Engineer: The target is bacterial 5-formyltetrahydrofolate cyclo-ligase: MPKTTIRETLLRQRRRLPADQCMSLSLEIQSYLMALDLFREADTLALYSPVQNEVYTEALFAEARQQKKRIVYPRVCGDDLEFVEVVSRSDLVHGYFGVLEPGEGPRVDVGEIDLLVVPGVAFDRVGHRLGYGKGFYDRALRAAPQSCRLAGLCFDFQWMTALPYDAHDVRMHAVVTEAGCRYCEQSRQ

The starting binder is a nanobody: EVQLLESGGGLVQPGGSLRLSCAASGFDFSKYVISWVRQAPGKGPEWVSGILILYDVKYYARSVEGRFTISRDNSKNTLYLQMNSLRAEDTAVYYCAKNRRGKPSRNGSYFDHRGQGTLVTVSS

Folding the sequences together gives this model.
């Protein structure tokens, strides 16, 4: 199935998700992620600003603030993402395509991020990610060192058996849905 | 026993304000989302606002965003809905509802308990 057909199908389904269901399922997903060692042990955490019924991240922000983690959000810069520290969600302003982005704040290199929480249209069993087709996250993920753990958040209907992928696509270490956390990591040796 | 008791409804002119209260008991607030849901005469239920109690994270339907504020008082186990700039279309019975945890019911509902409601009428 072509990537464009998968995107259209899943985004239409996600768009129809009622607001209370989006909120409740997002709470389950965030609760699962917050219980993982990769969240608890992260000192620098990258979150995203949800759009169009993406899994909400506000509970993750609140918990990370309580644990005194450094929190960063992406901001579009040319064709790439940069990551900027945020101490309050009020530091986020409307940016690229109306997505909330940090205004001013210290830049944080992707090599300093311990856990990067990643949105997507779909994820599969081995950690492949289908994005929106603009390449912003794809380029940022390729720049991330192996020490940067990657967790994809999606609703269970966005979790697929297999996705089309390119040879250099970066795989998630974990994918979290309302059905639970699914580790994608495998031994290389 | 889970109990939710709404109060604070009444008759108000367009542009006016009301504050609804929901006294809750019988469950651990910190584990749940509590929502305000309204039902206008002859219409189905419409979700209005919700709050993640543990984190004080608040959500609103687009129709009320900027006009309504959800809040809680932990010492009284009470939720509030401050409704400002009221319009005729806000006329409804307002319910406080406890969201279930886990999968939705077979009919898609995420609520497992609600109160009896309080009537808000916005009219000249």
């Amino acid at each position: 199935m072509p990537k464009t057909t998968i995107r259209e199908t899943l985004l239409r389904q996600r768009r129809r998700l009622p607001a209370d269901q989006c909120m409740s399922l997002s709470l389950e997903i965030q609760s699962y992620l917050m219980a993982l060692d990769l969240f608890r042990e992260a000192d620098t955490l990258a979150l995203y600003s949800p759009v169009q019924n993406e899994v909400y991240t506000e509970a993750l922000f609140a918990e990370a603030r309580q644990q005194k983690k450094r929190i960063v959000y992406p901001r579009v810069c040319g064709d790439d993402l940069e990551f900027v520290e945020v101490v309050s969600r009020s530091d986020l302003v409307h940016g690229y395509f109306g997505v909330l982005e940090p205004g001013e704040g210290p830049r944080v290199d992707v090599g300093e991020i311990d856990l990067l929480v990643v949105p997507g249209v779909a994820f599969d069993r081995v950690g492949h990610r289908l994005g929106y087709g603009k390449g912003f996250y794809d380029r940022a993920l390729r720049a991330a060192p192996q020490s940067c753990r990657l967790a994809g958040l999606c609703f269970d209907f966005q979790w697929m058996t297999a996705l089309p992928y390119d040879a250099h696509d970066v795989r998630m270490h974990a994918v979290v849905t309302e059905a639970g956390c699914r580790y994608c990591e495998q031994s290389r040796q | 026993e889970v109990q939710l008791l709404e109060s604070g409804g009444g008759l108000v002119q367009p542009g006016g304000s009301l504050r609804l209260s929901c006294a809750a008991s019988g469950f651990d607030f910190s584990k749940y989302v509590i929502s305000w849901v309204r039902q206008a005469p002859g219409k189905g239920p419409e979700w209005v606002s919700g709050i993640l109690i543990l984190y004080d994270v608040k959500y609103y339907a687009r129709s009320v965003e900027g006009r309504f504020t959800i809040s809680r008082d932990n010492s009284k186990n009470t939720l509030y809905l401050q409704m400002n700039s009221l319009r005729a279309e806000d006329t409804a019975v307002y319910y406080c509802a406890k969201n279930r945890r886990g999968k939705p019911s077979r009919n898609g509902s995420y609520f497992d308990h609600r109160g009896q409601g309080t009537l808000v009428t916005v009219s000249s």

Analyst: All structures and outcomes here are computed, not measured.

Engineer: Judge the V57I variant, numbering sequentially along each chain: does predicted binding drop?

Analyst: No, it climbs, and this becomes the template. The starting binder has no reliable pose, whereas Ile57 in CDR2 rests against the target's helical Glu58 and Ala59. Its extra carbon may improve the fit.

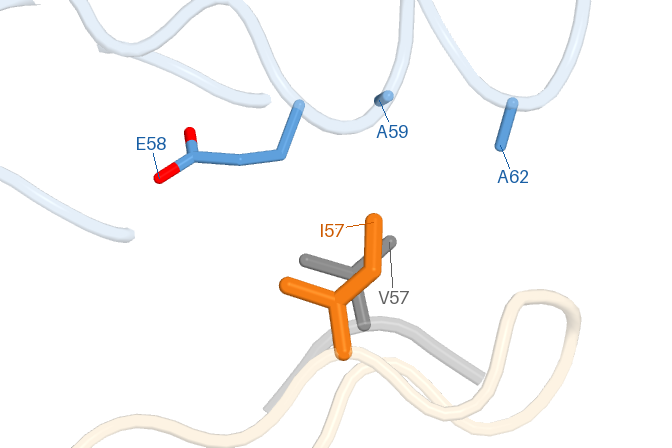
V57I is shown with the old side chain gray, the new one orange, and target Glu58, Ala59 and Ala62 blue. Here and below, any dashes link polar atoms that lie close in one sampled model; some don't hold up in repeat predictions, and the text doesn't count them.

Engineer: Does P104V strengthen predicted binding?

Analyst: No, it stays about the same, so the template keeps proline. Either small nonpolar residue at this CDR3 position lies against target Leu25.

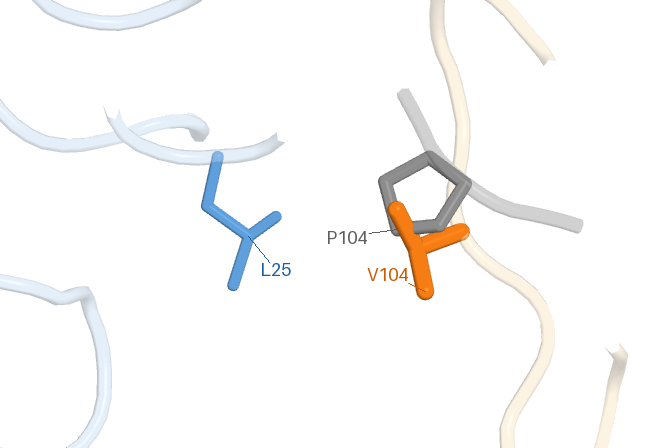
P104V is shown beside target Leu25.

Engineer: Does S35W reduce the modelled affinity?

Analyst: Yes, sharply. Ser35 in CDR1 only grazes target Met23, and with tryptophan the binder cannot be placed confidently. There is probably no room for the large ring.

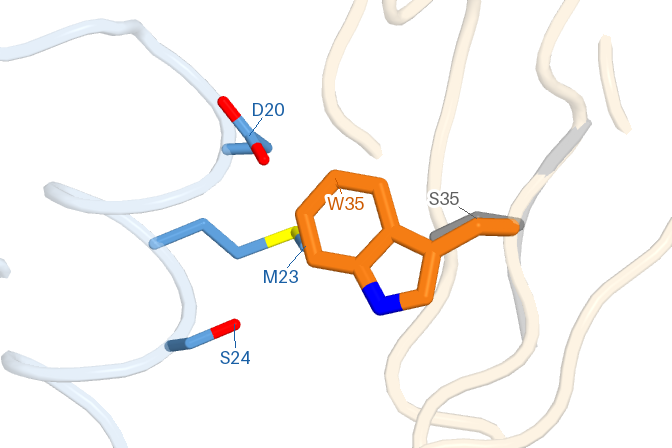
S35W is overlaid on the earlier pose, near target Asp20, Met23 and Ser24.

Engineer: Does R101S disrupt the predicted association?

Analyst: Yes, severely. Arg101 in CDR3 lies against target Leu27, forms a salt bridge with Glu28 and hydrogen-bonds to Ser31. Serine lacks that reach and charge, which may be why no dependable pose emerges.

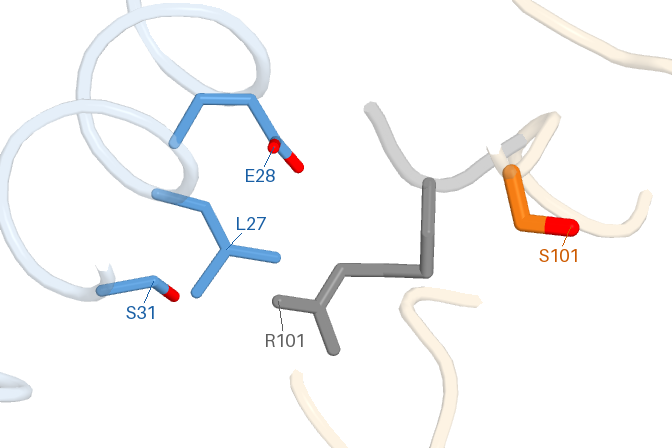
R101S is overlaid on the earlier pose, near target Leu27, Glu28 and Ser31.

Engineer: Judge Y55F: does computed binding drop?

Analyst: Yes, steeply. Tyr55 in CDR2 covers target Ala59, Ala62 and Glu63, and hydrogen-bonds to that glutamate. With phenylalanine the pose becomes uncertain, suggesting that the hydroxyl helps anchor the loop.

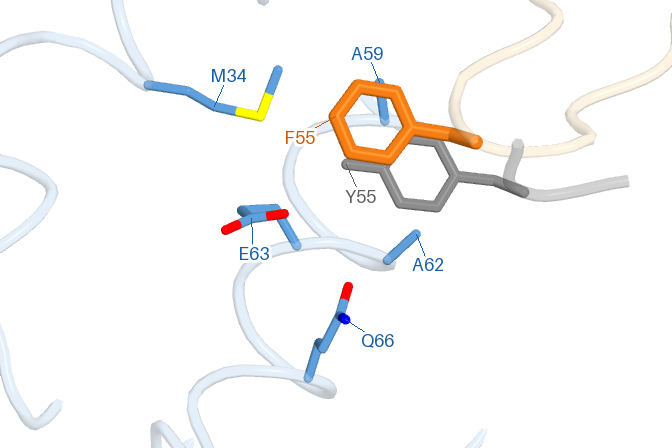
Y55F is shown with target Met34, Ala59, Ala62, Glu63 and Gln66.

Engineer: Does F111Y strengthen binding in the model?

Analyst: Yes, and the edit joins the template. Phe111 in CDR3 hardly meets target Asp20, while tyrosine adds a hydroxyl and hydrogen-bonds to it. That seems to outweigh binder Tyr110 losing its packing against target Ser24.

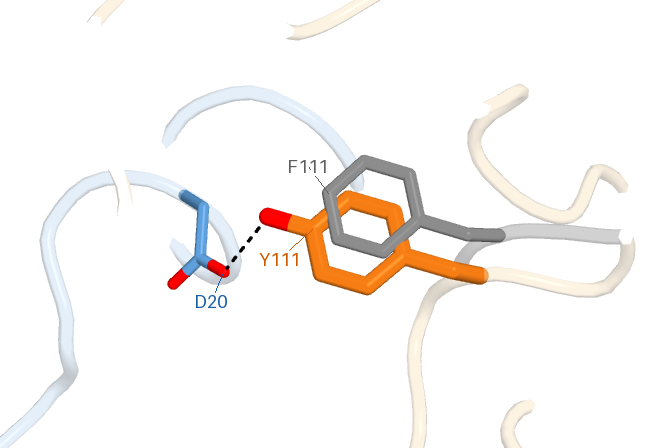
F111Y is shown beside target Asp20.

Engineer: On this template, does P104V reduce predicted affinity?

Analyst: No, it raises it, and valine is carried forward. Both residues only brush target Leu25 here, so the contacts don't explain the gain. An edit that is neutral in one background can matter in another.

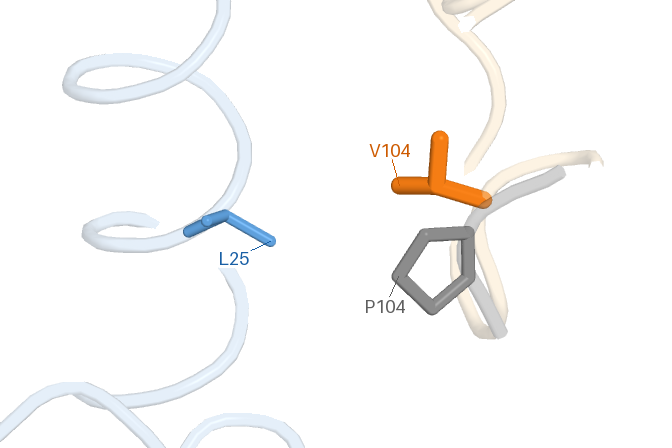
P104V is shown next to target Leu25.

Engineer: Does Y59F disrupt the modelled association?

Analyst: Yes, it weakens it, so Tyr59 stays. Either ring at this CDR2 position sits against target Met23 and Tyr56. The hydroxyl apparently contributes something these contacts don't reveal.

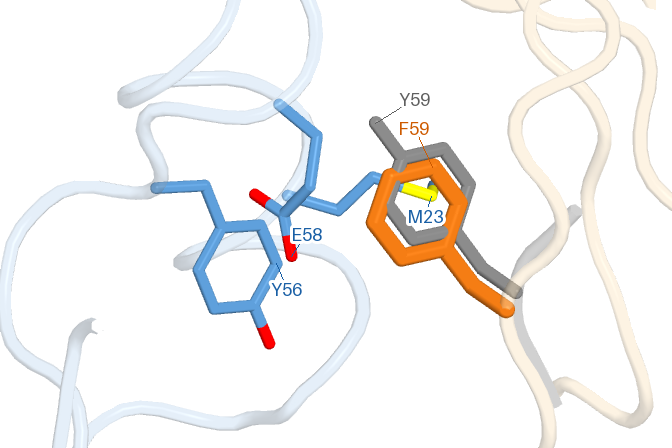
Y59F is shown with target Met23, Tyr56 and Glu58.

Engineer: Judge Y55F on the current template: does predicted binding drop?

Analyst: Yes, heavily again. Phenylalanine keeps target Ala59 and Ala62 and picks up Met34, but loses Gln66 and Glu63, hydrogen bond included. Binder Tyr110 also loses its bond to target Gln21. New contacts from binder Val33, Leu52 and Tyr59, to target Leu27, Met23 and Glu58 respectively, fail to compensate.

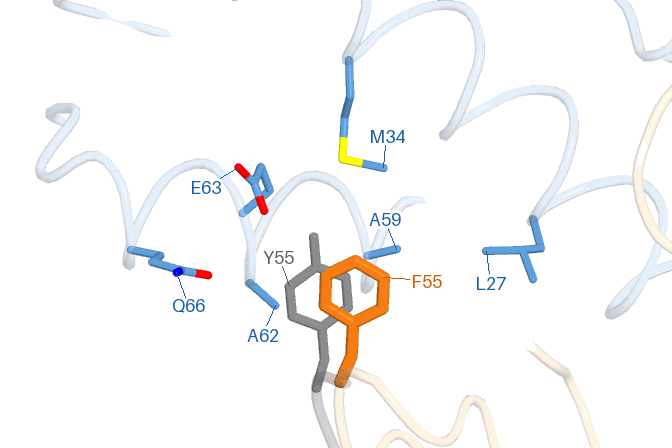
Y55F is shown among target Leu27, Met34, Ala59, Ala62, Glu63 and Gln66.

Engineer: Does Y59I strengthen computed binding?

Analyst: No, it gets much weaker, with no trustworthy pose. Branched isoleucine probably cannot replace a flat ring against target Met23 and Tyr56, which fits the milder loss with phenylalanine.

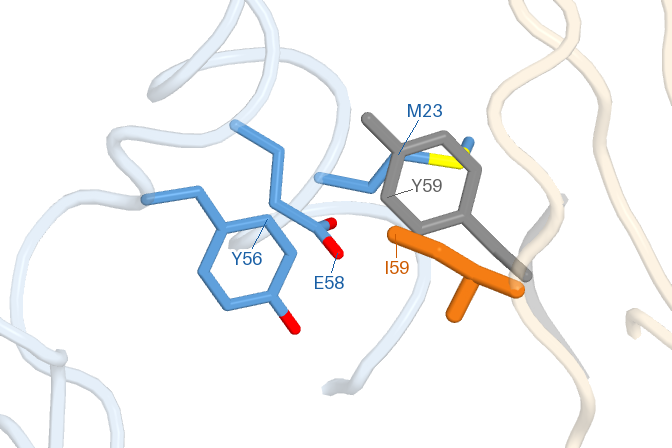
Y59I is overlaid on the earlier pose, near target Met23, Tyr56 and Glu58.

Engineer: Does R101G reduce the expected affinity?

Analyst: Yes, greatly. Glycine only skims target Glu28, giving up arginine's salt bridge, its bond to Ser31 and its packing against Leu27, although binder Val33 now meets that leucine. As with serine, the loss suggests a need for a long, positive side chain.

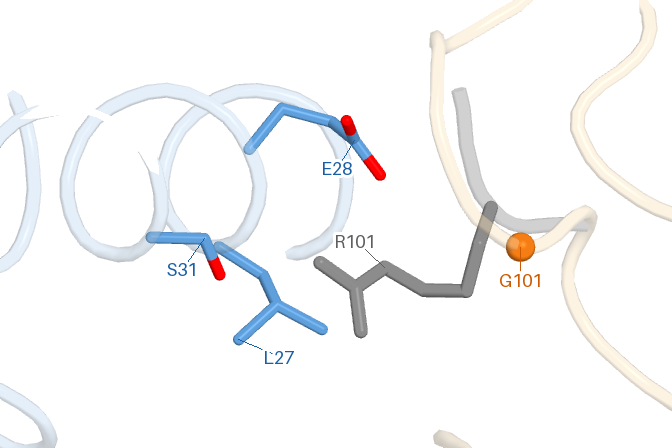
R101G is shown with target Leu27, Glu28 and Ser31.

Engineer: Does Y110L disrupt the predicted association?

Analyst: No, it promotes it, and the template takes leucine. This CDR3 position gives up a hydrogen bond to target Gln21 but now nestles against Asp20 as well as Gln21. Binder Val104 gains contact with target Glu28, while binder Arg106 gains packing against target Leu17 and a backbone hydrogen bond with Gln21. The smaller side chain may let the loop settle closer.

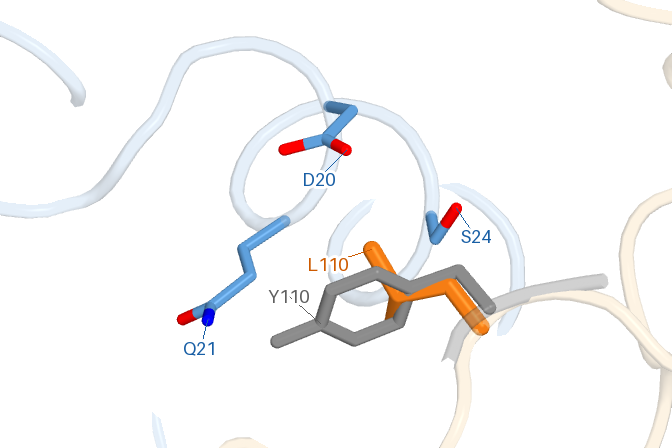
Y110L is shown with target Asp20, Gln21 and Ser24.

Engineer: Judge L110D: does modelled binding drop?

Analyst: Yes, a long way. Aspartate holds no lasting contact, perhaps because target Asp20 repels it. Binder Arg101 and Val104 also stop packing against target Glu28, and binder Arg106 leaves target Leu17.

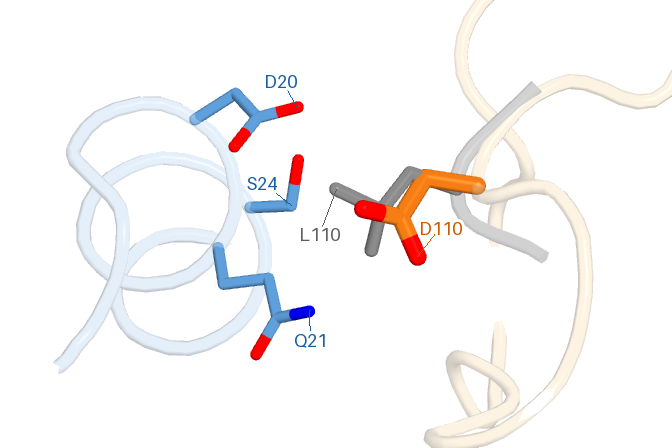
L110D is shown with target Asp20, Gln21 and Ser24.

Engineer: Does Y111F strengthen predicted binding?

Analyst: No, it gets far weaker. Without the hydroxyl, the hydrogen bond to target Asp20 disappears and the ring finds no stable partner. This supports that bond as the reason for tyrosine's earlier gain.

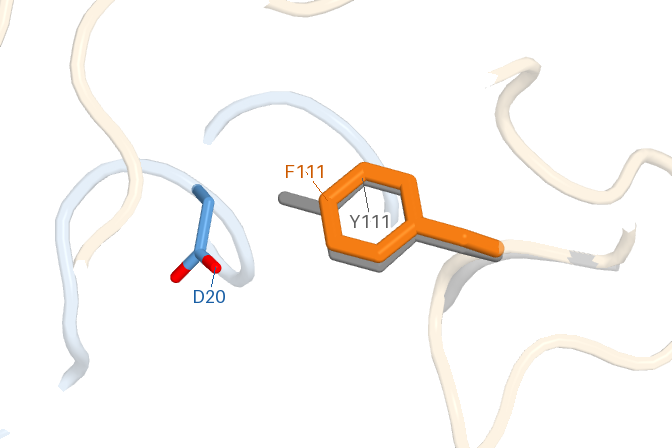
Y111F is shown beside target Asp20.

Engineer: Does L110H reduce the computed affinity?

Analyst: Yes, by a wide margin. Histidine makes only glancing contact with target Gln21 and Ser24, and binder Tyr55, Val104 and Arg106 lose target Gln66, Glu28 and Leu17 respectively. A polar ring seems to fit here less well than leucine.

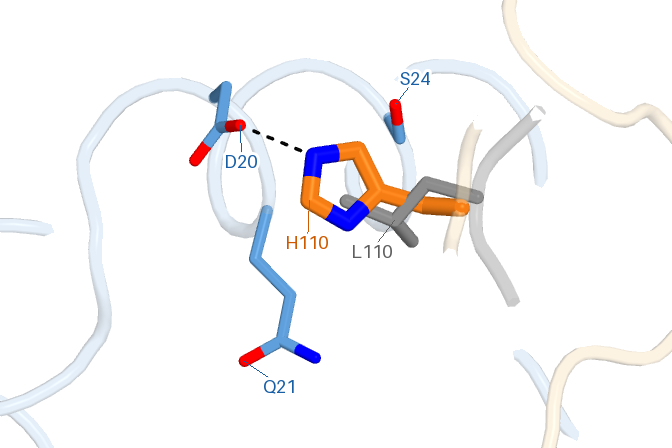
L110H is shown with target Asp20, Gln21 and Ser24.

Engineer: Which variant is best overall?

Analyst: V57I/P104V/Y110L/F111Y, which has a confidently modelled interface and is predicted to bind far better than the start: EVQLLESGGGLVQPGGSLRLSCAASGFDFSKYVISWVRQAPGKGPEWVSGILILYDIKYYARSVEGRFTISRDNSKNTLYLQMNSLRAEDTAVYYCAKNRRGKVSRNGSLYDHRGQGTLVTVSS

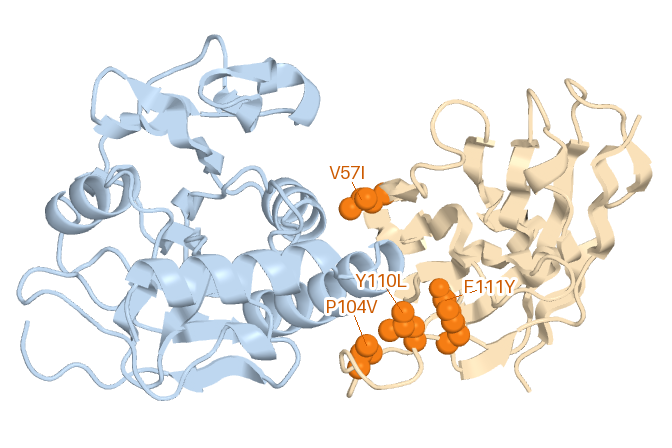
The whole final complex is shown with the target pale blue, the binder pale orange, and side chains that differ from the start as orange spheres.

Engineer: What does this target want from a binder?

Analyst: The predictions favor a CDR3 that pairs with the target's helical polar groups: Arg101 for target Glu28 and Ser31, and Tyr111 for target Asp20. Alongside these, they favor aliphatic packing, with Leu110 against target Asp20 and Gln21 and, depending on the background, Val104 against target Leu25.

In CDR2, they favor Tyr55 bonding to target Glu63, Ile57 against target Glu58 and Ala59, and Tyr59 against target Met23 and Tyr56. Framework Trp47 also covers target Ala19, Asp20 and Met23, though no variant tests it.

They disfavor removing the hydroxyl from binder position 55, 59 or 111, losing the ring at 59, shortening Arg101, putting tryptophan at 35, or placing aspartate or histidine at 110.